# Side-chain requirements of a minibinder against human Hikeshi

Human Hikeshi is a carrier protein that brings Hsp70 into the nucleus during heat stress. The site considered here combines strands, a short helical stretch and adjoining loops.

Target sequence: MFGCLVAGRLVQTAAQQVAEDKFVFDLPDYESINHVVVFMLGTIPFPEGMGGSVYFSYPDSNGMPVWQLLGFVTNGKPSAIFKISGLKSGEGSQHPFGAMNIVRTPSVAQIGISVELLDSMAQQTPVGNAAVSSVDSFTQFTQKMLDNFYNFASSFAVSQAQMTPSPSEMFIPANVVLKWYENFQRRLAQNPLFW

Starting binder, 83 residues: SPIQEEFEKLMERAEYQFEWAEKYYELGDKEYALLFFEFAARLFRKAAELAKKNNDPESYKEAIEYAEEAQKYAEEIQKELEK

Predicted structure:
């Protein structure tokens, strides 16, 4: 019913079903994870009037689970990207998994998906910056990085008429990519939101 | 009264979801903007039902007007998503 993706890892499509309406994915080595994609496998929609509340859970200093609402997936929004790097020391939220005996190891976090009525989901608020900084921040950052790179690299463009059989082709000196990378990385380190 | 307290809580939550919808729209996530405007409309209509039970026609009218505004935004975004 659901899939879970972390960059650089295999897609998980076999959620642990811990109740009729509750599904869990394990996230080993969760401290290295910045973003998680949760999506519906496209063959079975939510029943009418229902959707999925998506939670992130990690063990606290006592080994007890701390659950935080990341956001939602629905038939109208079947996939979402959630930033979790800022949540790993955050305060827990109310959640539907509290009475469940979910087995996990101490270094493993979880993504929990609870199938709920839309009326119930409407009364919930995602934690802190999770929803705001998820898809749109990543997309905006990526687009601004691409625009910044294109504008920088384009200022070094040279005529290709004398360098190739195809005079409509453009070339960029090889070191331009490195110069861009160093400049962008320095600016980002000074102000993560300069973009 | 307990009904009035619940009404006020629903109105505050509905306004919060409305604000999230606006933020998602500004960020270009039209699907989430649509979802959160629909959430706001649902909550405003629930608040209107409480105002009706409490015989408060001014609060009823206010809640319904907000619900209709949220629903109008949702319908406009739905059209944008359908091209």
């Amino acid at each position: 019913m659901f899939g879970c993706l972390v960059a650089g890892r295999l897609v998980q499509t076999a959620a642990q079903q811990v109740a009729e309406d509750k599904f869990v994915f394990d996230l080993p080595d969760y401290e290295s994870i910045n973003h998680v994609v949760v999506f519906m496998l496209g063959t079975i929609p939510f029943p009418e009037g229902m959707g999925g509340s998506v939670y992130f859970s990690y063990p606290d200093s006592n080994g007890m689970p701390v659950w935080q609402l990341l956001g939602f997936v629905t038939n109208g929004k079947p996939s979402a990207i959630f930033k979790i790097s800022g949540l790993k020391s955050g305060e827990g939220s109310q959640h539907p998994f509290g009475a469940m005996n979910i087995v996990r190891t101490p270094s493993v976090a979880q993504i929990g998906i609870s199938v709920e009525l839309l009326d119930s989901m409407a009364q919930q608020t995602p934690v802190g910056n999770a929803a705001v900084s998820s898809v749109d921040s990543f997309t905006q950052f990526t687009q601004k990085m691409l625009d910044n790179f294109y504008n920088f690299a384009s200022s070094f463009a040279v005529s290709q008429a004398q360098m190739t059989p195809s005079p409509s082709e453009m070339f960029i000196p090889a070191n331009v990519v490195l110069k861009w990378y160093e400049n962008f990385q320095r600016r980002l380190a000074q102000n993560p939101l300069f973009w | 009264s307990p009904i009035q307290e619940e009404f006020e809580k629903l109105m505050e939550r509905a306004e919060y979801q409305f604000e999230w919808a606006e933020k998602y729209y500004e960020l270009g996530d039209k699907e989430y903007a649509l979802l959160f405007f629909e959430f706001a409309a649902r909550l405003f209509r629930k608040a209107a039902e409480l105002a009706k039970k409490n015989n408060d026609p001014e609060s009823y009218k206010e809640a319904i007007e907000y619900a209709e505004e949220a629903q109008k935004y949702a319908e406009e975004i739905q059209k944008e998503l359908e091209k």

All structures and binding outcomes here are computed, and none has been tested experimentally. Mutations and residues not identified as the target's belong to the binder.

## Helix 1 and its neighbours around target Ala122

The first variant carries p.Gln17Asn in helix 1; Gln17 has no assignable contacts because the starting design cannot be placed reliably. Predicted engagement with the target intensifies, making this the running best. Asn17 hydrogen-bonds to the backbone of target Ala122, which its shorter amide may meet at a better angle.

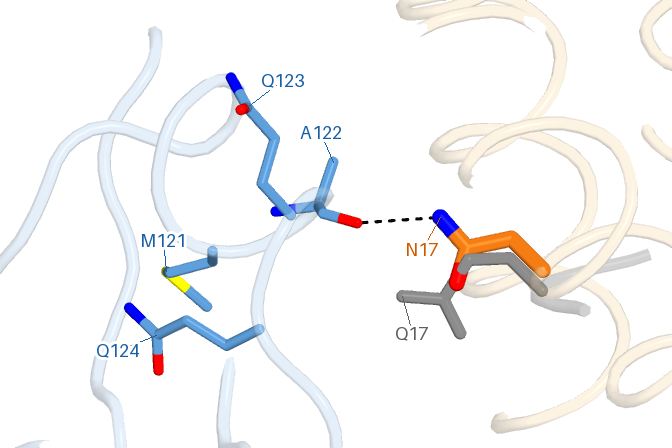
The p.Gln17Asn mutation, with the old side chain gray, the new one orange, and target Met121, Ala122, Gln123 and Gln124 blue. These views use one predicted model apiece and draw its polar contacts as dashes; the description keeps to bonds found in a majority of the models.

Next, p.Asn17His, p.Tyr24His and p.Leu43Ile alter that hydrogen-bonding residue, a tyrosine grazing target Ala131, and a helix 2 leucine against target Ala122 and Gln123. Their modelled effect is to leave binding about as it is, and none is kept. His17 bonds to the backbones of target Ala122 and Gln124, but losses elsewhere, including Glu31's salt bridge to target Lys77, may offset this gain.

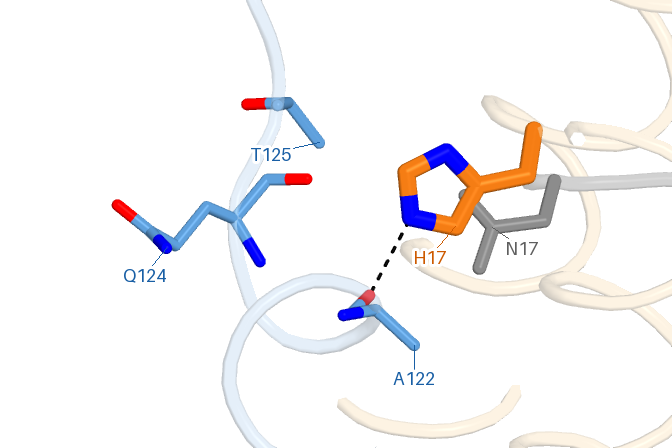
The p.Asn17His mutation beside target Ala122, Gln124 and Thr125.

The mutations p.Leu10Asp, p.Leu27Thr and p.Lys30Trp replace leucines that brush target Gln123 and Val135, respectively, and a lysine without a stable partner. They weaken predicted binding and are discarded. No reliable placement remains, perhaps because aspartate and threonine support helix 1 less well than leucine.

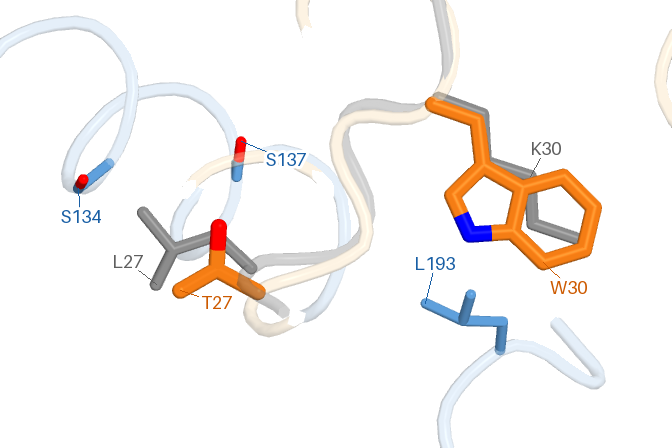
The p.Leu27Thr and p.Lys30Trp mutations near target Ser134, Ser137 and Leu193, with the old binder overlaid on the new pose.

Another variant combines p.Asn17His and p.Leu43Ile, both facing target Ala122, with p.Trp20Ile and p.Phe36Tyr. Trp20 has no lasting contact, while Phe36 rests on target Phe72. In silico, the set should raise affinity, and it becomes the running best. His17 again makes two backbone bonds, Tyr36 stays on target Phe72, and Tyr32 gains target Ala80. Since the shared pair brought no net gain earlier, the benefit may lie at position 20 or 36, or in retaining Tyr24.

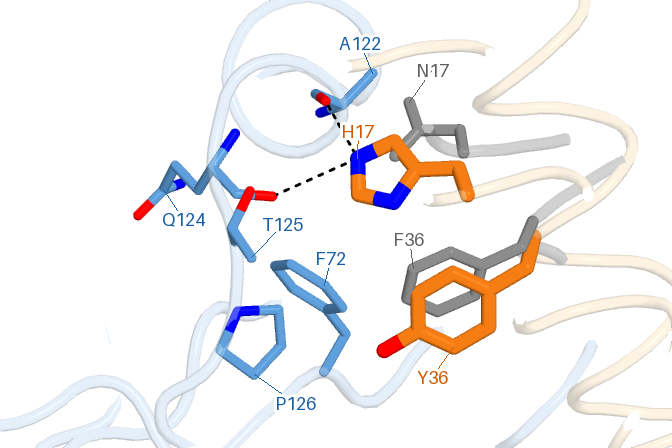
The p.Asn17His and p.Phe36Tyr mutations with target Phe72, Ala122 and Gln124.

## Along target residues 126–134 and across helix 2

The mutations p.Ile20Phe and p.Glu49Gln change two residues lacking consistent target contact. Once they are made, the binder is expected to grip about as tightly as the running best, which stands. Phe20 reaches target Pro126 and Gly128 while Tyr24 loses target Ser133, so the added packing may be a trade.

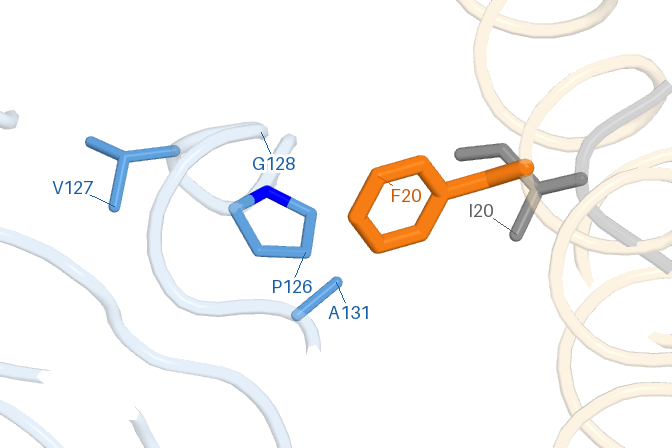
The p.Ile20Phe mutation beside target Pro126, Val127, Gly128 and Ala131.

The next variant carries p.Leu27Thr, p.Asp29Trp and p.Arg42Phe. Leu27 lies against target Ser133, loop residue Asp29 pairs with target Lys77, and Arg42 pairs with target Asp119 while touching target Leu118 and Ala122. Predicted engagement fades sharply, and the variant is dropped. It has no dependable docked position. Removing two salt bridges is a plausible cause, although Thr27 also appeared in an earlier weakened variant.

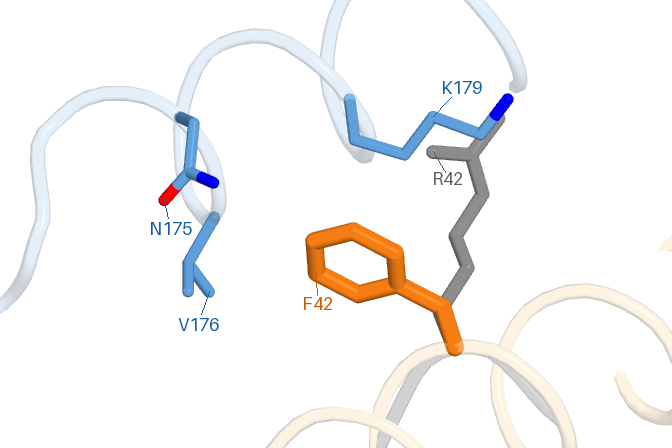
The p.Arg42Phe mutation near target Asn175, Val176 and Lys179, with the old binder overlaid on the new pose.

Five mutations then come together: p.Tyr16His, p.Ile20Trp, p.Lys23Arg, p.Leu27Met and p.Ile43Val. Tyr16, Leu27 and Ile43 touch target Thr125, Ser133 and Ala122, respectively; the other two have no regular partner. Their computed effect is to strengthen binding, and all enter the running best. The replacements keep the same partners, while His17 and Tyr24 each lose a contact, so the contacts do not explain the gain.

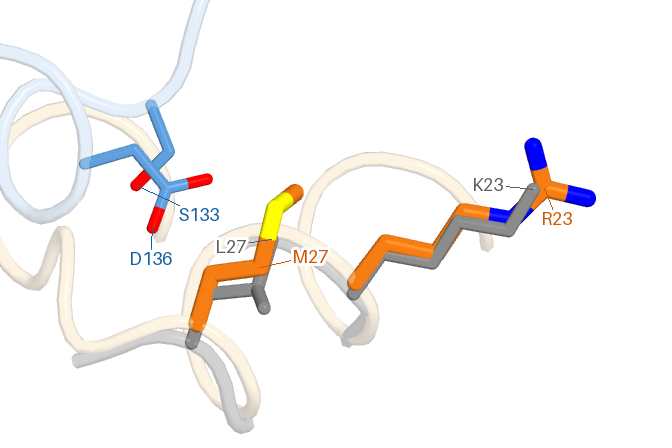
The p.Leu27Met and p.Lys23Arg mutations with target Ser133 and Asp136.

In helix 2, p.Tyr32Asp and p.Phe39Val remove two rings. Tyr32 bonds to the backbone of target Phe72 and lies against target Lys77 and Ala80; Phe39 nestles among target Phe72, Leu118, Met121 and Ala122. The pair greatly weakens predicted binding and is rejected. The binder no longer docks convincingly, probably because neither a carboxylate nor a short branched chain can cover this largely hydrophobic surface, though their separate costs are unknown.

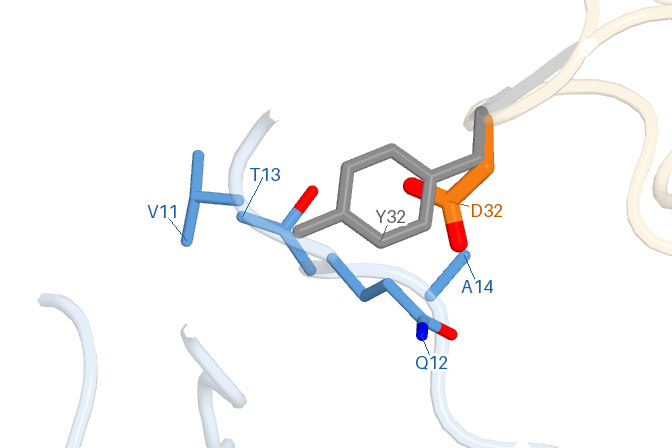
The p.Tyr32Asp mutation near target Val11, Gln12, Thr13 and Ala14, with the old binder overlaid on the new pose.

At the end of helix 1, p.Glu26Asp and p.Met27Trp replace an unengaged glutamate and a methionine touching target Ser133. In silico, they should raise affinity, and both join the running best. Trp27 spreads over target Ala131, Val132 and Ser133, while Trp20 gains target Gly128 and Ala131, and Asp29 gains target Ser134. The broad indole is the likelier contributor, since Asp26 remains unengaged, but it is not tested alone.

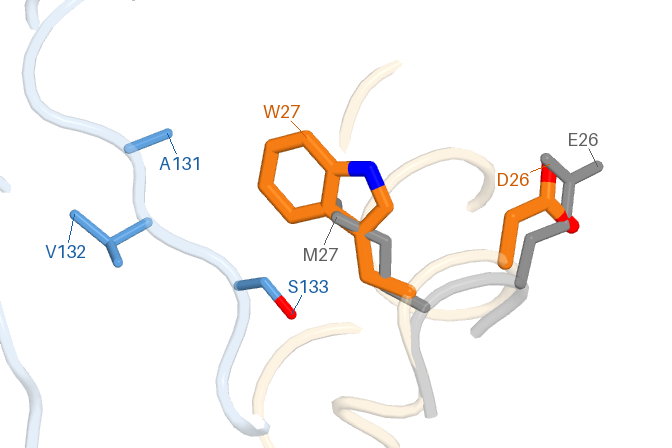
The p.Met27Trp and p.Glu26Asp mutations with target Ala131, Val132 and Ser133.

The single mutation p.Asp29Tyr replaces the loop residue that pairs with target Lys77 and touches target Ser134. Once it is made, the binder is predicted to grip far more loosely than the running best, so Asp29 stays. Tyr29 reaches target Val132, Ser133 and Gln140, but the salt bridge disappears, as does Tyr32's bond to the target backbone. A small, complementary charge appears more valuable here than extra surface.

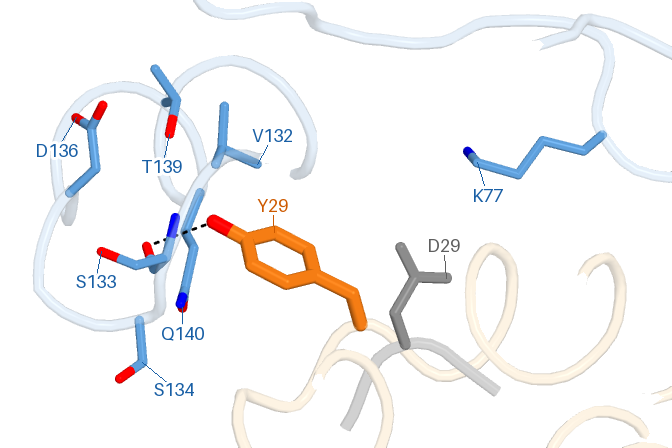
The p.Asp29Tyr mutation among target Lys77, Val132, Ser133, Ser134 and Gln140.

## Positions facing target Gln123, Thr125 and Phe72

The mutations p.Leu10Met, p.His16Trp and p.Lys46Arg change a histidine resting on target Thr125 and two residues skimming target Gln123. Modelled engagement fades slightly, and the running best stands. Trp16 adds target Pro126, Arg46 settles against target Gln123, and Met10 makes no lasting contact. These mostly enlarged contacts do not account for the decline.

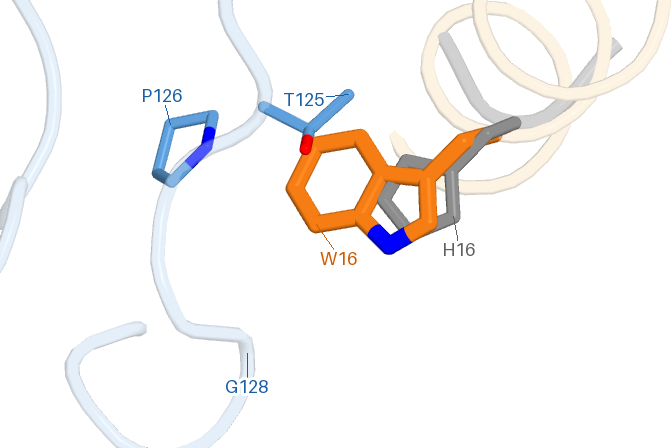
The p.His16Trp mutation beside target Thr125, Pro126 and Gly128.

A related variant alters the same leucine and histidine through p.Leu10Met and p.His16Tyr, adding p.Ile64Lys at a helix 3 position without a target partner. Their predicted effect is to leave binding essentially unchanged, and they are not retained. Tyr16 keeps target Thr125 and bonds to the backbone of target Pro126, perhaps merely replacing a bond to water.

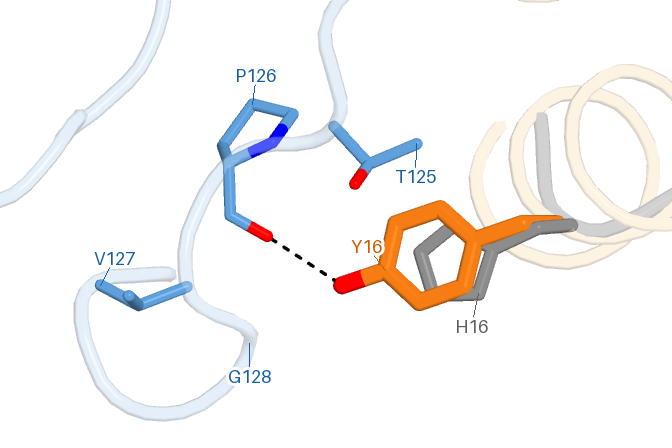
The p.His16Tyr mutation beside target Thr125, Pro126, Val127 and Gly128.

The pair p.Leu10Met and p.His16Trp returns with p.Glu19Gln, which changes another residue without steady contact. The combination slightly weakens computed binding and is set aside. Trp16 again covers target Thr125 and Pro126. Both Trp16 variants slip whereas the Tyr16 variant, also carrying Met10, does not, suggesting that indole fits this position a little less well.

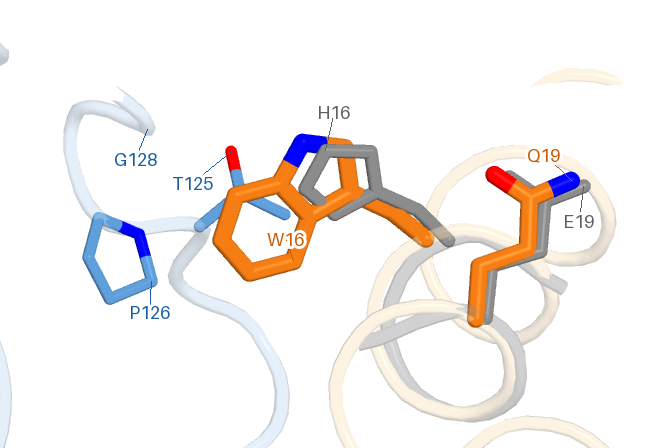
The p.His16Trp and p.Glu19Gln mutations with target Thr125, Pro126 and Gly128.

The mutations p.Asp29Thr, p.Tyr36Ile and p.Lys46Val replace the partner of target Lys77, a ring on target Phe72 and a lysine grazing target Gln123. In silico, they should lower affinity greatly, and none is kept. No trustworthy complex emerges. Losing Asp29 fits the earlier declines, although the missing ring or two new β-branched residues in helix 2 may contribute.

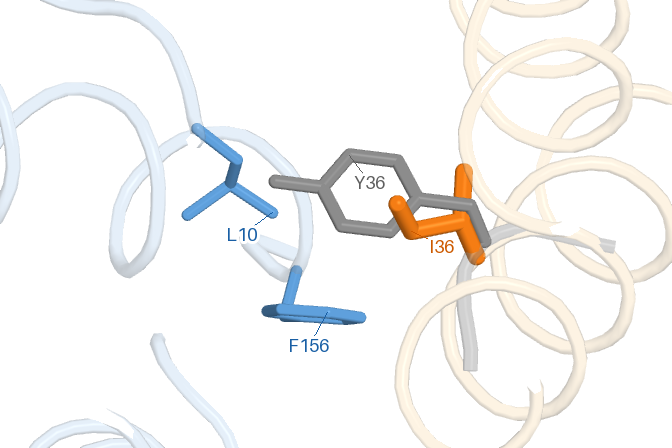
The p.Tyr36Ile mutation near target Leu10 and Phe156, with the old binder overlaid on the new pose.

## The interface as a whole

The overall best is the variant that introduced Asp26 and Trp27, with a confidently modelled interface and far better predicted binding than the start. It carries p.Tyr16His, p.Gln17His, p.Lys23Arg, p.Glu26Asp, p.Leu27Trp, p.Phe36Tyr and p.Leu43Val, with the original Trp20 restored.

Final sequence: SPIQEEFEKLMERAEHHFEWAERYYDWGDKEYALLYFEFAARVFRKAAELAKKNNDPESYKEAIEYAEEAQKYAEEIQKELEK

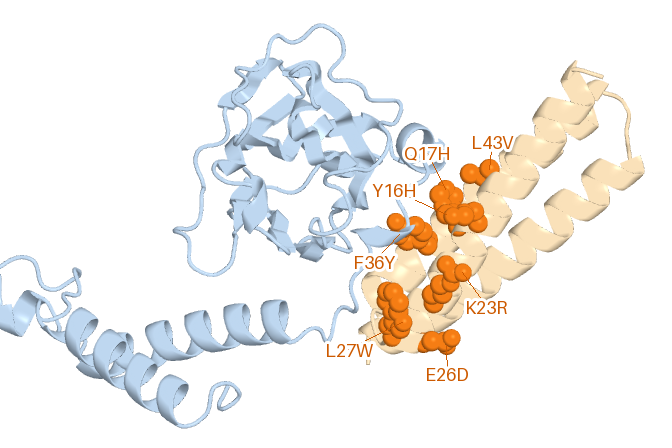
The whole final complex, with Hikeshi pale blue, the binder pale orange, and side chains that differ from the start as orange spheres.

The predictions favor aromatic residues at positions 32, 36 and 39 around target Phe72, supported by Leu35 and by an aliphatic residue at 43 against target Ala122. Complementary charges flank this patch: Asp29 for target Lys77 and Arg42 for target Asp119. Along helix 1, they favor hydrogen-bond donors at 13 and 17 for target Gln123 and Ala122, histidine or tyrosine at 16, and tryptophans at 20 and 27 along target residues 128–133.

The clearest change to avoid is replacing Asp29, since all three variants that do so fare far worse. Evidence from combined mutations also argues against removing the helix 2 rings or Arg42, against threonine at 27 and, more mildly, against tryptophan at 16.